The starting design was an antibody Fv modelled against a DNA-cytosine methyltransferase from Pseudomonadota, possibly a single domain of it. All structures and binding effects described here were computed, not measured.

Target sequence: MNEAARTLRRNQTDAERRLWHLLRDRRLDGWKFRRQHPVGPYVLDLYCADANMVIEIDGGQHDDDEHRKHDEKRTDYLASQGLKVMRFWNNEVMENTTGVLETIREALGPSPQPSPRERGEGEGRCT

Starting design: VH: EVQLLESGGGLVQPGGSLRLSCAASGFKVKKYPMAWVRQAPGKGLEWVSLLSPVGNKAYYADSVKGRFTISRDNSKNTLFLQMNRLRVEDTAVYFCVRAYGYKGMGFSLWGRGTLVTVSS VL: DIQMTQSPSTLSASVGDRVTMTCRASQTISRYLAWYQQKPGKAPKLLIYQASFLYSGIPSRFSGSGSGTEFTLTISSLQPDDVATYYCQQDYGSPTFGLGTKVEIK

Predicted structure:
Amino acid sequence: MNEAARTLRRNQTDAERRLWHLLRDRRLDGWKFRRQHPVGPYVLDLYCADANMVIEIDGGQHDDDEHRKHDEKRTDYLASQGLKVMRFWNNEVMENTTGVLETIREALGPSPQPSPRERGEGEGRCT
Amino acid sequence: EVQLLESGGGLVQPGGSLRLSCAASGFKVKKYPMAWVRQAPGKGLEWVSLLSPVGNKAYYADSVKGRFTISRDNSKNTLFLQMNRLRVEDTAVYFCVRAYGYKGMGFSLWGRGTLVTVSS
Amino acid sequence: DIQMTQSPSTLSASVGDRVTMTCRASQTISRYLAWYQQKPGKAPKLLIYQASFLYSGIPSRFSGSGSGTEFTLTISSLQPDDVATYYCQQDYGSPTFGLGTKVEIK
């Protein structure tokens, strides 16, 4: 890994960590997110299975044709798997964290149902 | 009850000025890219301006650059479009819209629009 | 600016018909395309985002497909409530809209 790639990865890691802190442990309206989740040939930064949602953080330094084609290929593959990809810029996550979180919340839609709880056979019994 | 409500439209002579307002409820305008999109009578849609929450960067269509200014007042949760040196071609319904901070989502929230008529 | 070309400009069909309209970009826009429905006197309403994902609350008879430069919007079974003008819009660069496809019932 060359020096430019190491710097880019470090910056994306900082933004990913900030967002993960806000999403982990069902902190966003009870939705379960995972980090570094594998799908096919790719590893996803943040992933919510119940919403078929992928969140990726883009450093924004690679806008030449080869990097653009690679990102399009990745995005097309994930879309073919039914995965919605939300891609945020690194500085958006760091400078407008609450706006990013509200955007994610809106795209998720209504909160997932509470976990089912066991119900006794005597729900019809009076006490 | 996320809403956008435009006001300030009306009849103005060429070369005149108007300021449009867009009051937002149910969310904070400072957290989202906000934009103006216009539609001339019987015509299609044209993006006019966008204000990004990141760096407070303002962007303009070439047709309005130098004449229009987008801004917001966070304490009033209101977006503005200052329109100067108005032309007959600026006659349109102006929609306030909320965008997303990432590509491909389009404009999910639209106001009802306010009519601007530029005529002698 | 990226030019968006919609066809047909007007489309007439019967209730229950499958309706397809197209949108073509002057350069690749990846999947950064949205579709809108606009009824007379109303603001546009978002239907489809990122070419193929249905926006919340939109009926499942609407679907979108495509990537790169060619995109389609399909209504699987046309309803009277679907009479409207439909616009595509890219936001790969500065937003631009197509000129619209007006859908009518025969």

Binder residues carry the prefix H: (heavy) or L: (light), and target residues carry none. Numbering is sequential along each chain.

The heavy chain lay along an acidic helix, pairing H:K31 with E102 and H:R98 with E106, while H:Y102 reached the strand around M86 and R87. The light chain covered the helix bearing E72, D76 and A79, and the strand at K84 and V85. Each variant was compared with the parent sequence, the best design at that point.

## H:P53S

Against the target, the H:P53S form was predicted to perform far worse than the parent sequence. This CDR-H2 proline had only grazed N96, and the variant could not be placed reliably. Contacts did not explain the loss, though proline may have held the loop in shape.

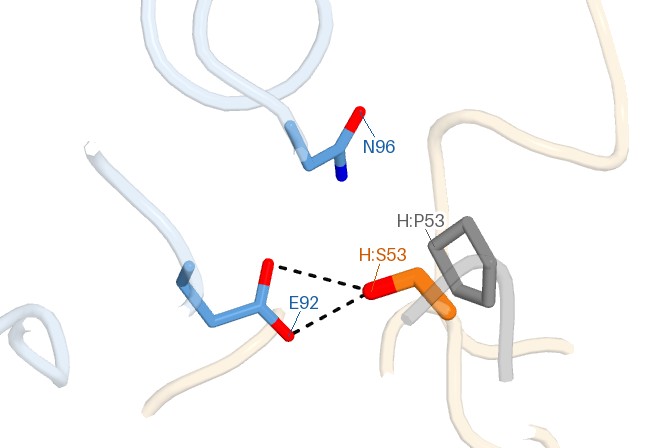
H:P53S near E92 and N96, with the old side chain gray, the new one orange and target residues blue. These views use one predicted model apiece and draw its polar contacts as dashes; only those that persist from model to model count as bonds in the text.

## H:Y32R

Incorporating H:Y32R greatly boosted predicted affinity, and the mutation was kept. The CDR-H1 tyrosine had merely brushed E102, T103 and E106, whereas arginine formed a salt bridge with E106. H:S108 and L:Y55 gained hydrogen bonds to E106, although H:K31 lost its bridge to E102. A long, positive side chain apparently suited this acidic helix.

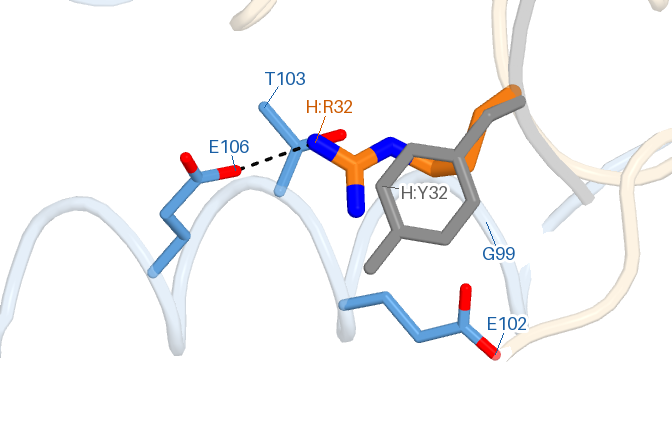
H:Y32R beside E102, T103 and E106.

## L:Y49W

Per the model, binding after L:Y49W moved neither up nor down appreciably, and tyrosine stayed. Either ring at this framework position rested against K84, but only tyrosine hydrogen-bonded to it, suggesting that the bond was dispensable.

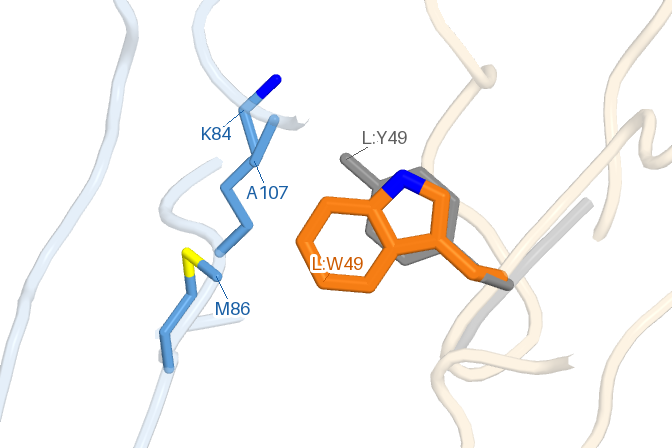
L:Y49W with K84, M86 and A107.

## L:F53L

With L:F53L, the binder's computed hold became far looser. The CDR-L2 phenylalanine had spanned A79, G82, L83 and K84, where helix turns into strand. Leucine reached only K84, the pose shifted, and hydrogen bonds from L:Y49 to K84 and L:Y92 to E72 disappeared. The broad ring probably helped seat the light chain.

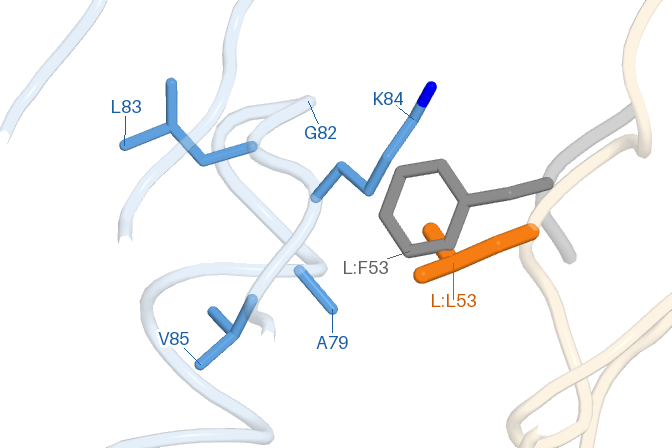
L:F53L with A79, G82, L83 and K84.

## L:Y55R

The L:Y55R form performed worse than the parent sequence in the prediction. Tyrosine had hydrogen-bonded to E106 from CDR-L2, while arginine hardly reached it. Complementary charge seemed of little use without the geometry for a salt bridge.

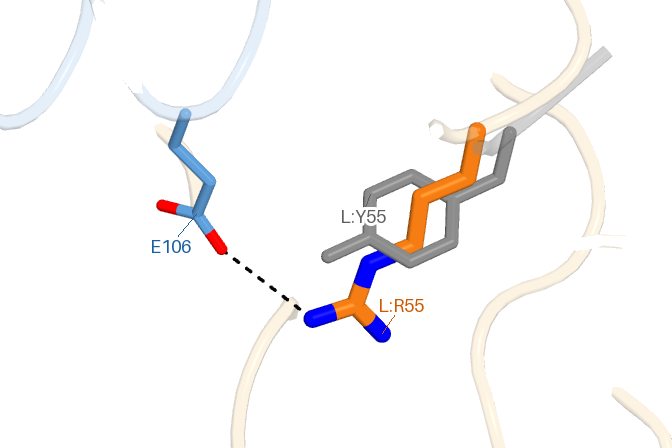
L:Y55R near E106.

## H:K31Y

Introducing H:K31Y raised predicted affinity, and it was carried forward. Both residues touched T98 and made a backbone hydrogen bond to N96, but neighbouring H:R32 now bridged to E102 as well as E106. Removing an adjacent positive charge may have let the arginine settle between the glutamates.

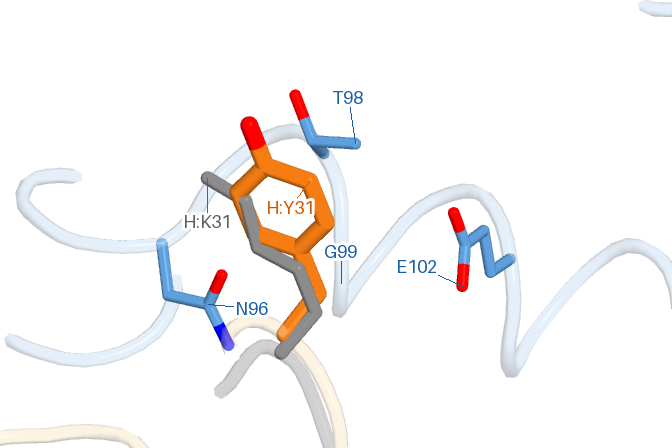
H:K31Y with N96, T98 and E102.

## H:Y100N

Modelled binding stayed about level after H:Y100N, which was not adopted. Asparagine gave up the CDR-H3 ring's packing against E106 and A107, and H:S108 and L:Y55 lost their bonds to E106. New contacts, H:P53 with N96 and L:Y32 with R87, may have compensated.

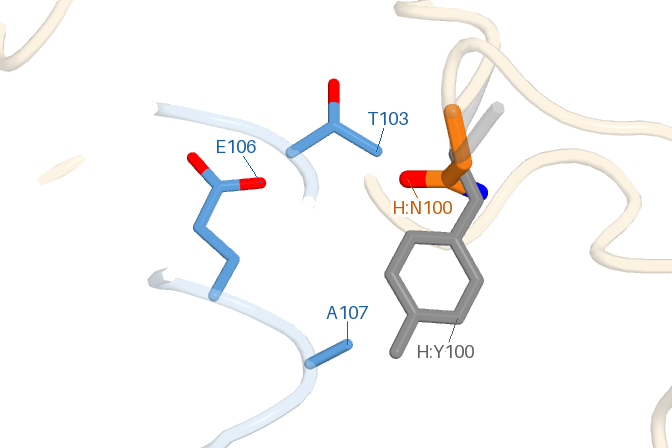
H:Y100N beside T103, E106 and A107.

## H:R98I

The mutation H:R98I loosened the predicted hold. Arginine had formed a salt bridge from CDR-H3 to E106, whereas isoleucine found no lasting contact, and H:R32 also lost its bridge to E102. Poorer charge pairing was the likely cause.

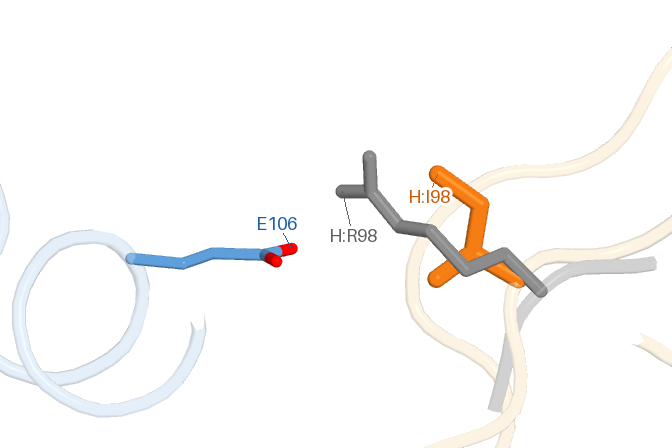
H:R98I near E106.

## H:R32I

The H:R32I form was predicted to fare far worse than the parent sequence. Isoleucine leaned on E102 but could not replace the salt bridges to E102 and E106. Like the original tyrosine, it lacked the charge this site appeared to reward.

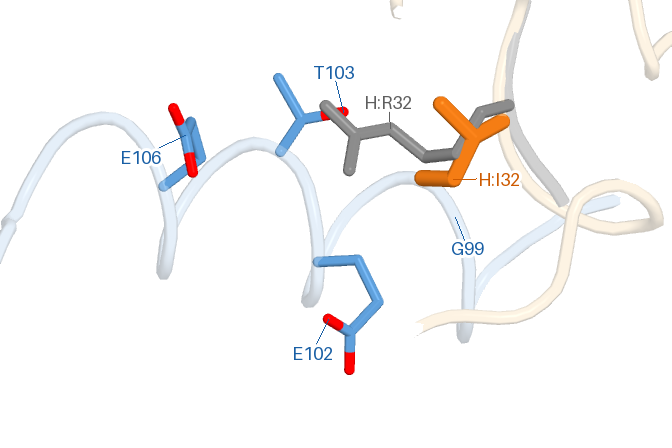
H:R32I with E102, T103 and E106.

## H:R98Y

Incorporating H:R98Y sharply reduced predicted affinity. It removed an arginine paired with E106, and no dependable pose emerged to show what tyrosine did instead. Together with the isoleucine result, this suggested a need for positive charge here.

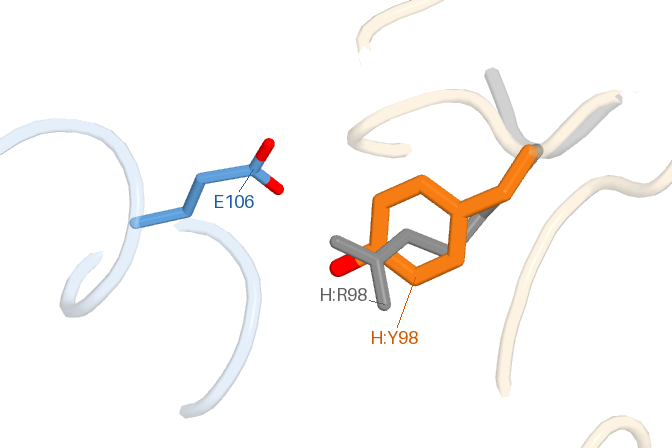
H:R98Y near E106, with the variant laid onto the earlier design's pose.

## L:F53T

Per the model, binding moved downward after L:F53T. Threonine retained only the K84 contact, while L:Y49 let go of K84 and L:R31 of A79. Lost ring coverage again seemed responsible, though the contacts did not clearly explain why leucine had cost more.

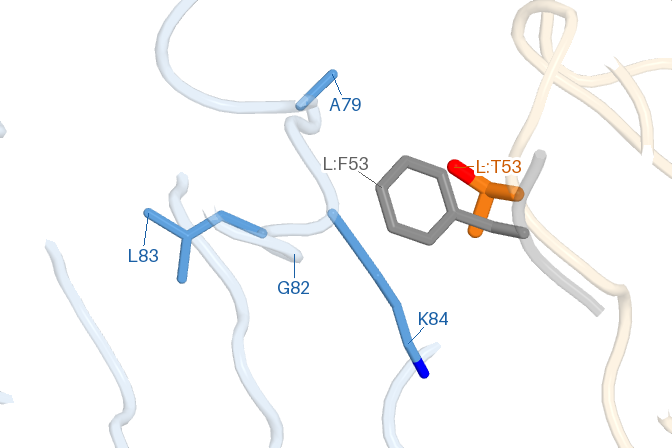
L:F53T with A79, G82, L83 and K84.

## L:Q50W+L:Y92F

With L:Q50W+L:Y92F, the computed hold was looser. In CDR-L2, tryptophan traded glutamine's hydrogen bond to the V85 backbone for packing against T75, V85 and R87. In CDR-L3, phenylalanine touched R68 but lacked tyrosine's bonds to R68 and E72. Added packing apparently failed to repay the polar losses, though neither mutation was tested alone.

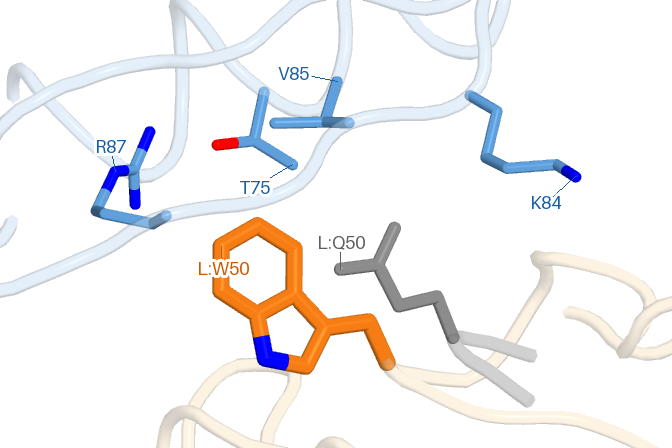
L:Q50W with T75, V85 and R87.

## H:R32Y+H:Y102I

The H:R32Y+H:Y102I form performed worse than the parent sequence in the model. H:Y32 lay against E102 without arginine's salt bridges, and H:I102 contacted M86, F88 and T103 instead of R87 and W89. Earlier variants made the lost arginine a plausible cause, leaving isoleucine's own effect unresolved.

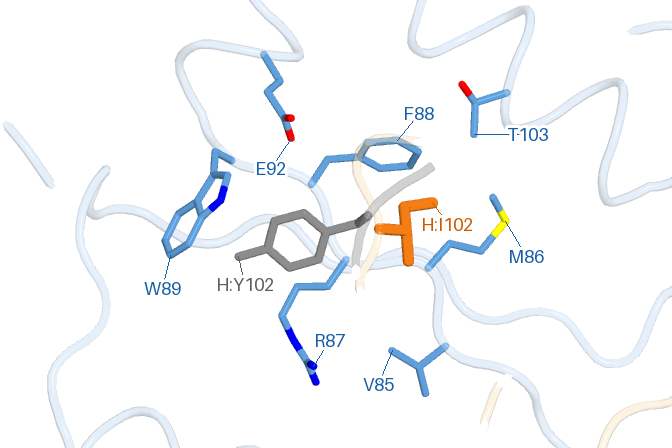
H:Y102I with M86, R87, F88, W89 and T103.

## L:Q50E

Introducing L:Q50E reduced predicted affinity. Glutamate formed a salt bridge with R87, as did L:R31 with D76, but the V85 backbone bond was lost, along with some L:R31 packing and the bridge from H:R32 to E102. Glutamine's ability to donate a hydrogen bond may have mattered more than the new ion pairs.

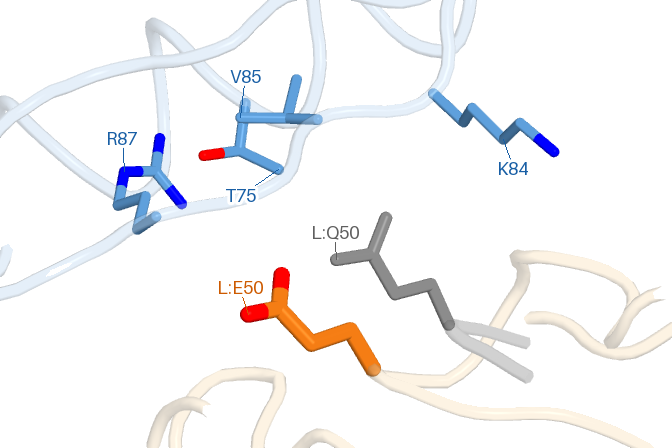
L:Q50E with K84, V85 and R87.

## L:R31H

Modelled binding declined after L:R31H. The CDR-L1 arginine had stretched across T75, D76 and A79. Histidine touched and hydrogen-bonded to D76 alone, and L:S67 lost its own bond there. Reach along this helix probably counted.

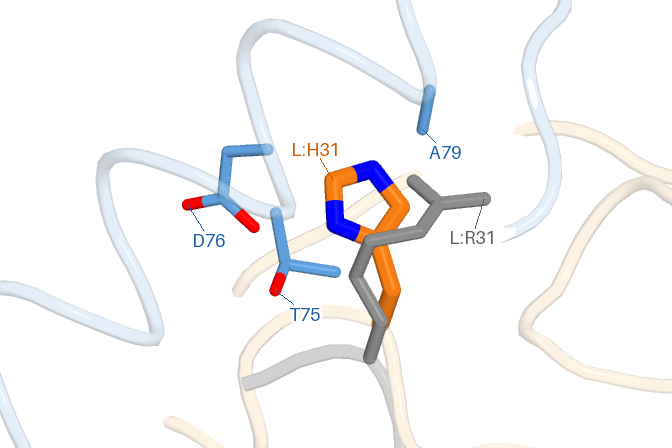
L:R31H beside T75, D76 and A79.

## H:S108Y+L:S30N

The pair H:S108Y+L:S30N left the predicted hold far looser. L:N30 met E72 as serine had. H:Y108 kept the hydrogen bond to E106 and added packing, but H:Y100 lost its packing and L:Y55 its bond there. Crowding around E106 was plausible, although the mutations were not separated.

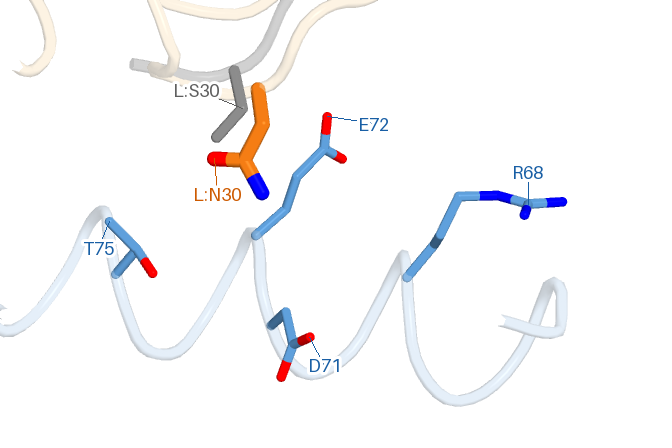
L:S30N with R68, D71, E72 and T75.

## H:Y100F+L:Y92R

The H:Y100F+L:Y92R form was predicted to outperform the parent sequence and replaced it. Phenylalanine preserved the packing against E106 and A107. Arginine exchanged tyrosine's hydrogen bonds for packing and a salt bridge with E72, despite approaching the like-charged R68, and L:Y32 also gained contact with E72. The new ion pair may have helped, but neither mutation could be credited alone.

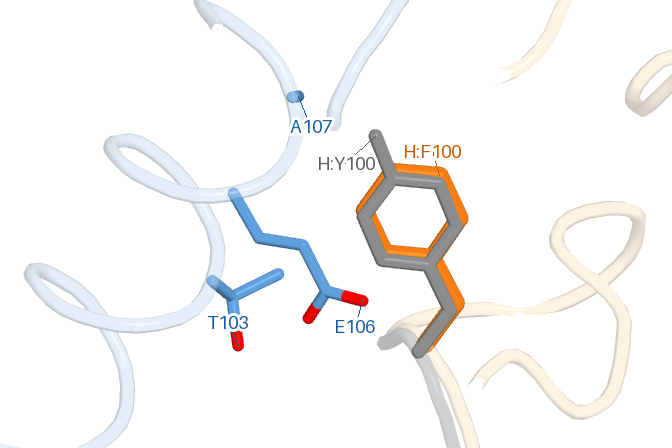
H:Y100F beside T103, E106 and A107.

## The resulting interface

The best design overall carried H:K31Y+H:Y32R+H:Y100F+L:Y92R. It had a confidently modelled interface and was predicted to bind far better than the start.

Final design: VH: EVQLLESGGGLVQPGGSLRLSCAASGFKVKYRPMAWVRQAPGKGLEWVSLLSPVGNKAYYADSVKGRFTISRDNSKNTLFLQMNRLRVEDTAVYFCVRAFGYKGMGFSLWGRGTLVTVSS VL: DIQMTQSPSTLSASVGDRVTMTCRASQTISRYLAWYQQKPGKAPKLLIYQASFLYSGIPSRFSGSGSGTEFTLTISSLQPDDVATYYCQQDRGSPTFGLGTKVEIK

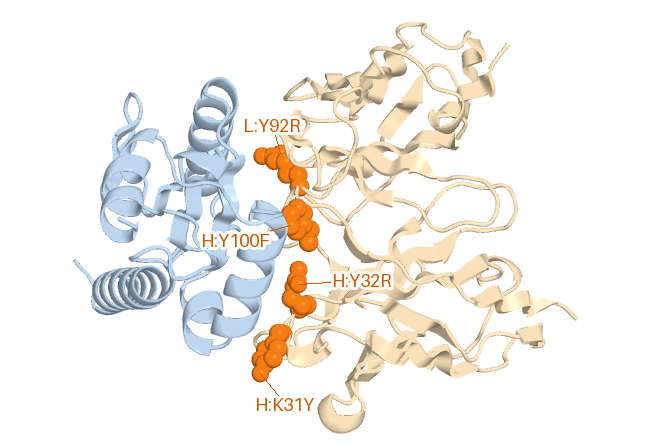
The final complex, with the target pale blue, the binder pale orange and side chains differing from the start as orange spheres.

The predictions favored arginines at H:32 and H:98 facing the acidic helix bearing E102 and E106, supported by tyrosines at H:31 and L:55. Elsewhere they favored a broad phenylalanine at L:53 over A79 to K84, a long arginine at L:31, and glutamine at L:50 for the V85 backbone. Phenylalanine at H:100 and arginine at L:92 were favored as a pair, while H:100 and L:49 each tolerated substitution.

They disfavored replacing H:P53 with serine, removing the charge at H:32 or H:98, shrinking L:F53 and, less certainly, enlarging H:S108. Added charge was not enough in itself, and appeared useful only where it reached a partner and repaid the contacts it displaced.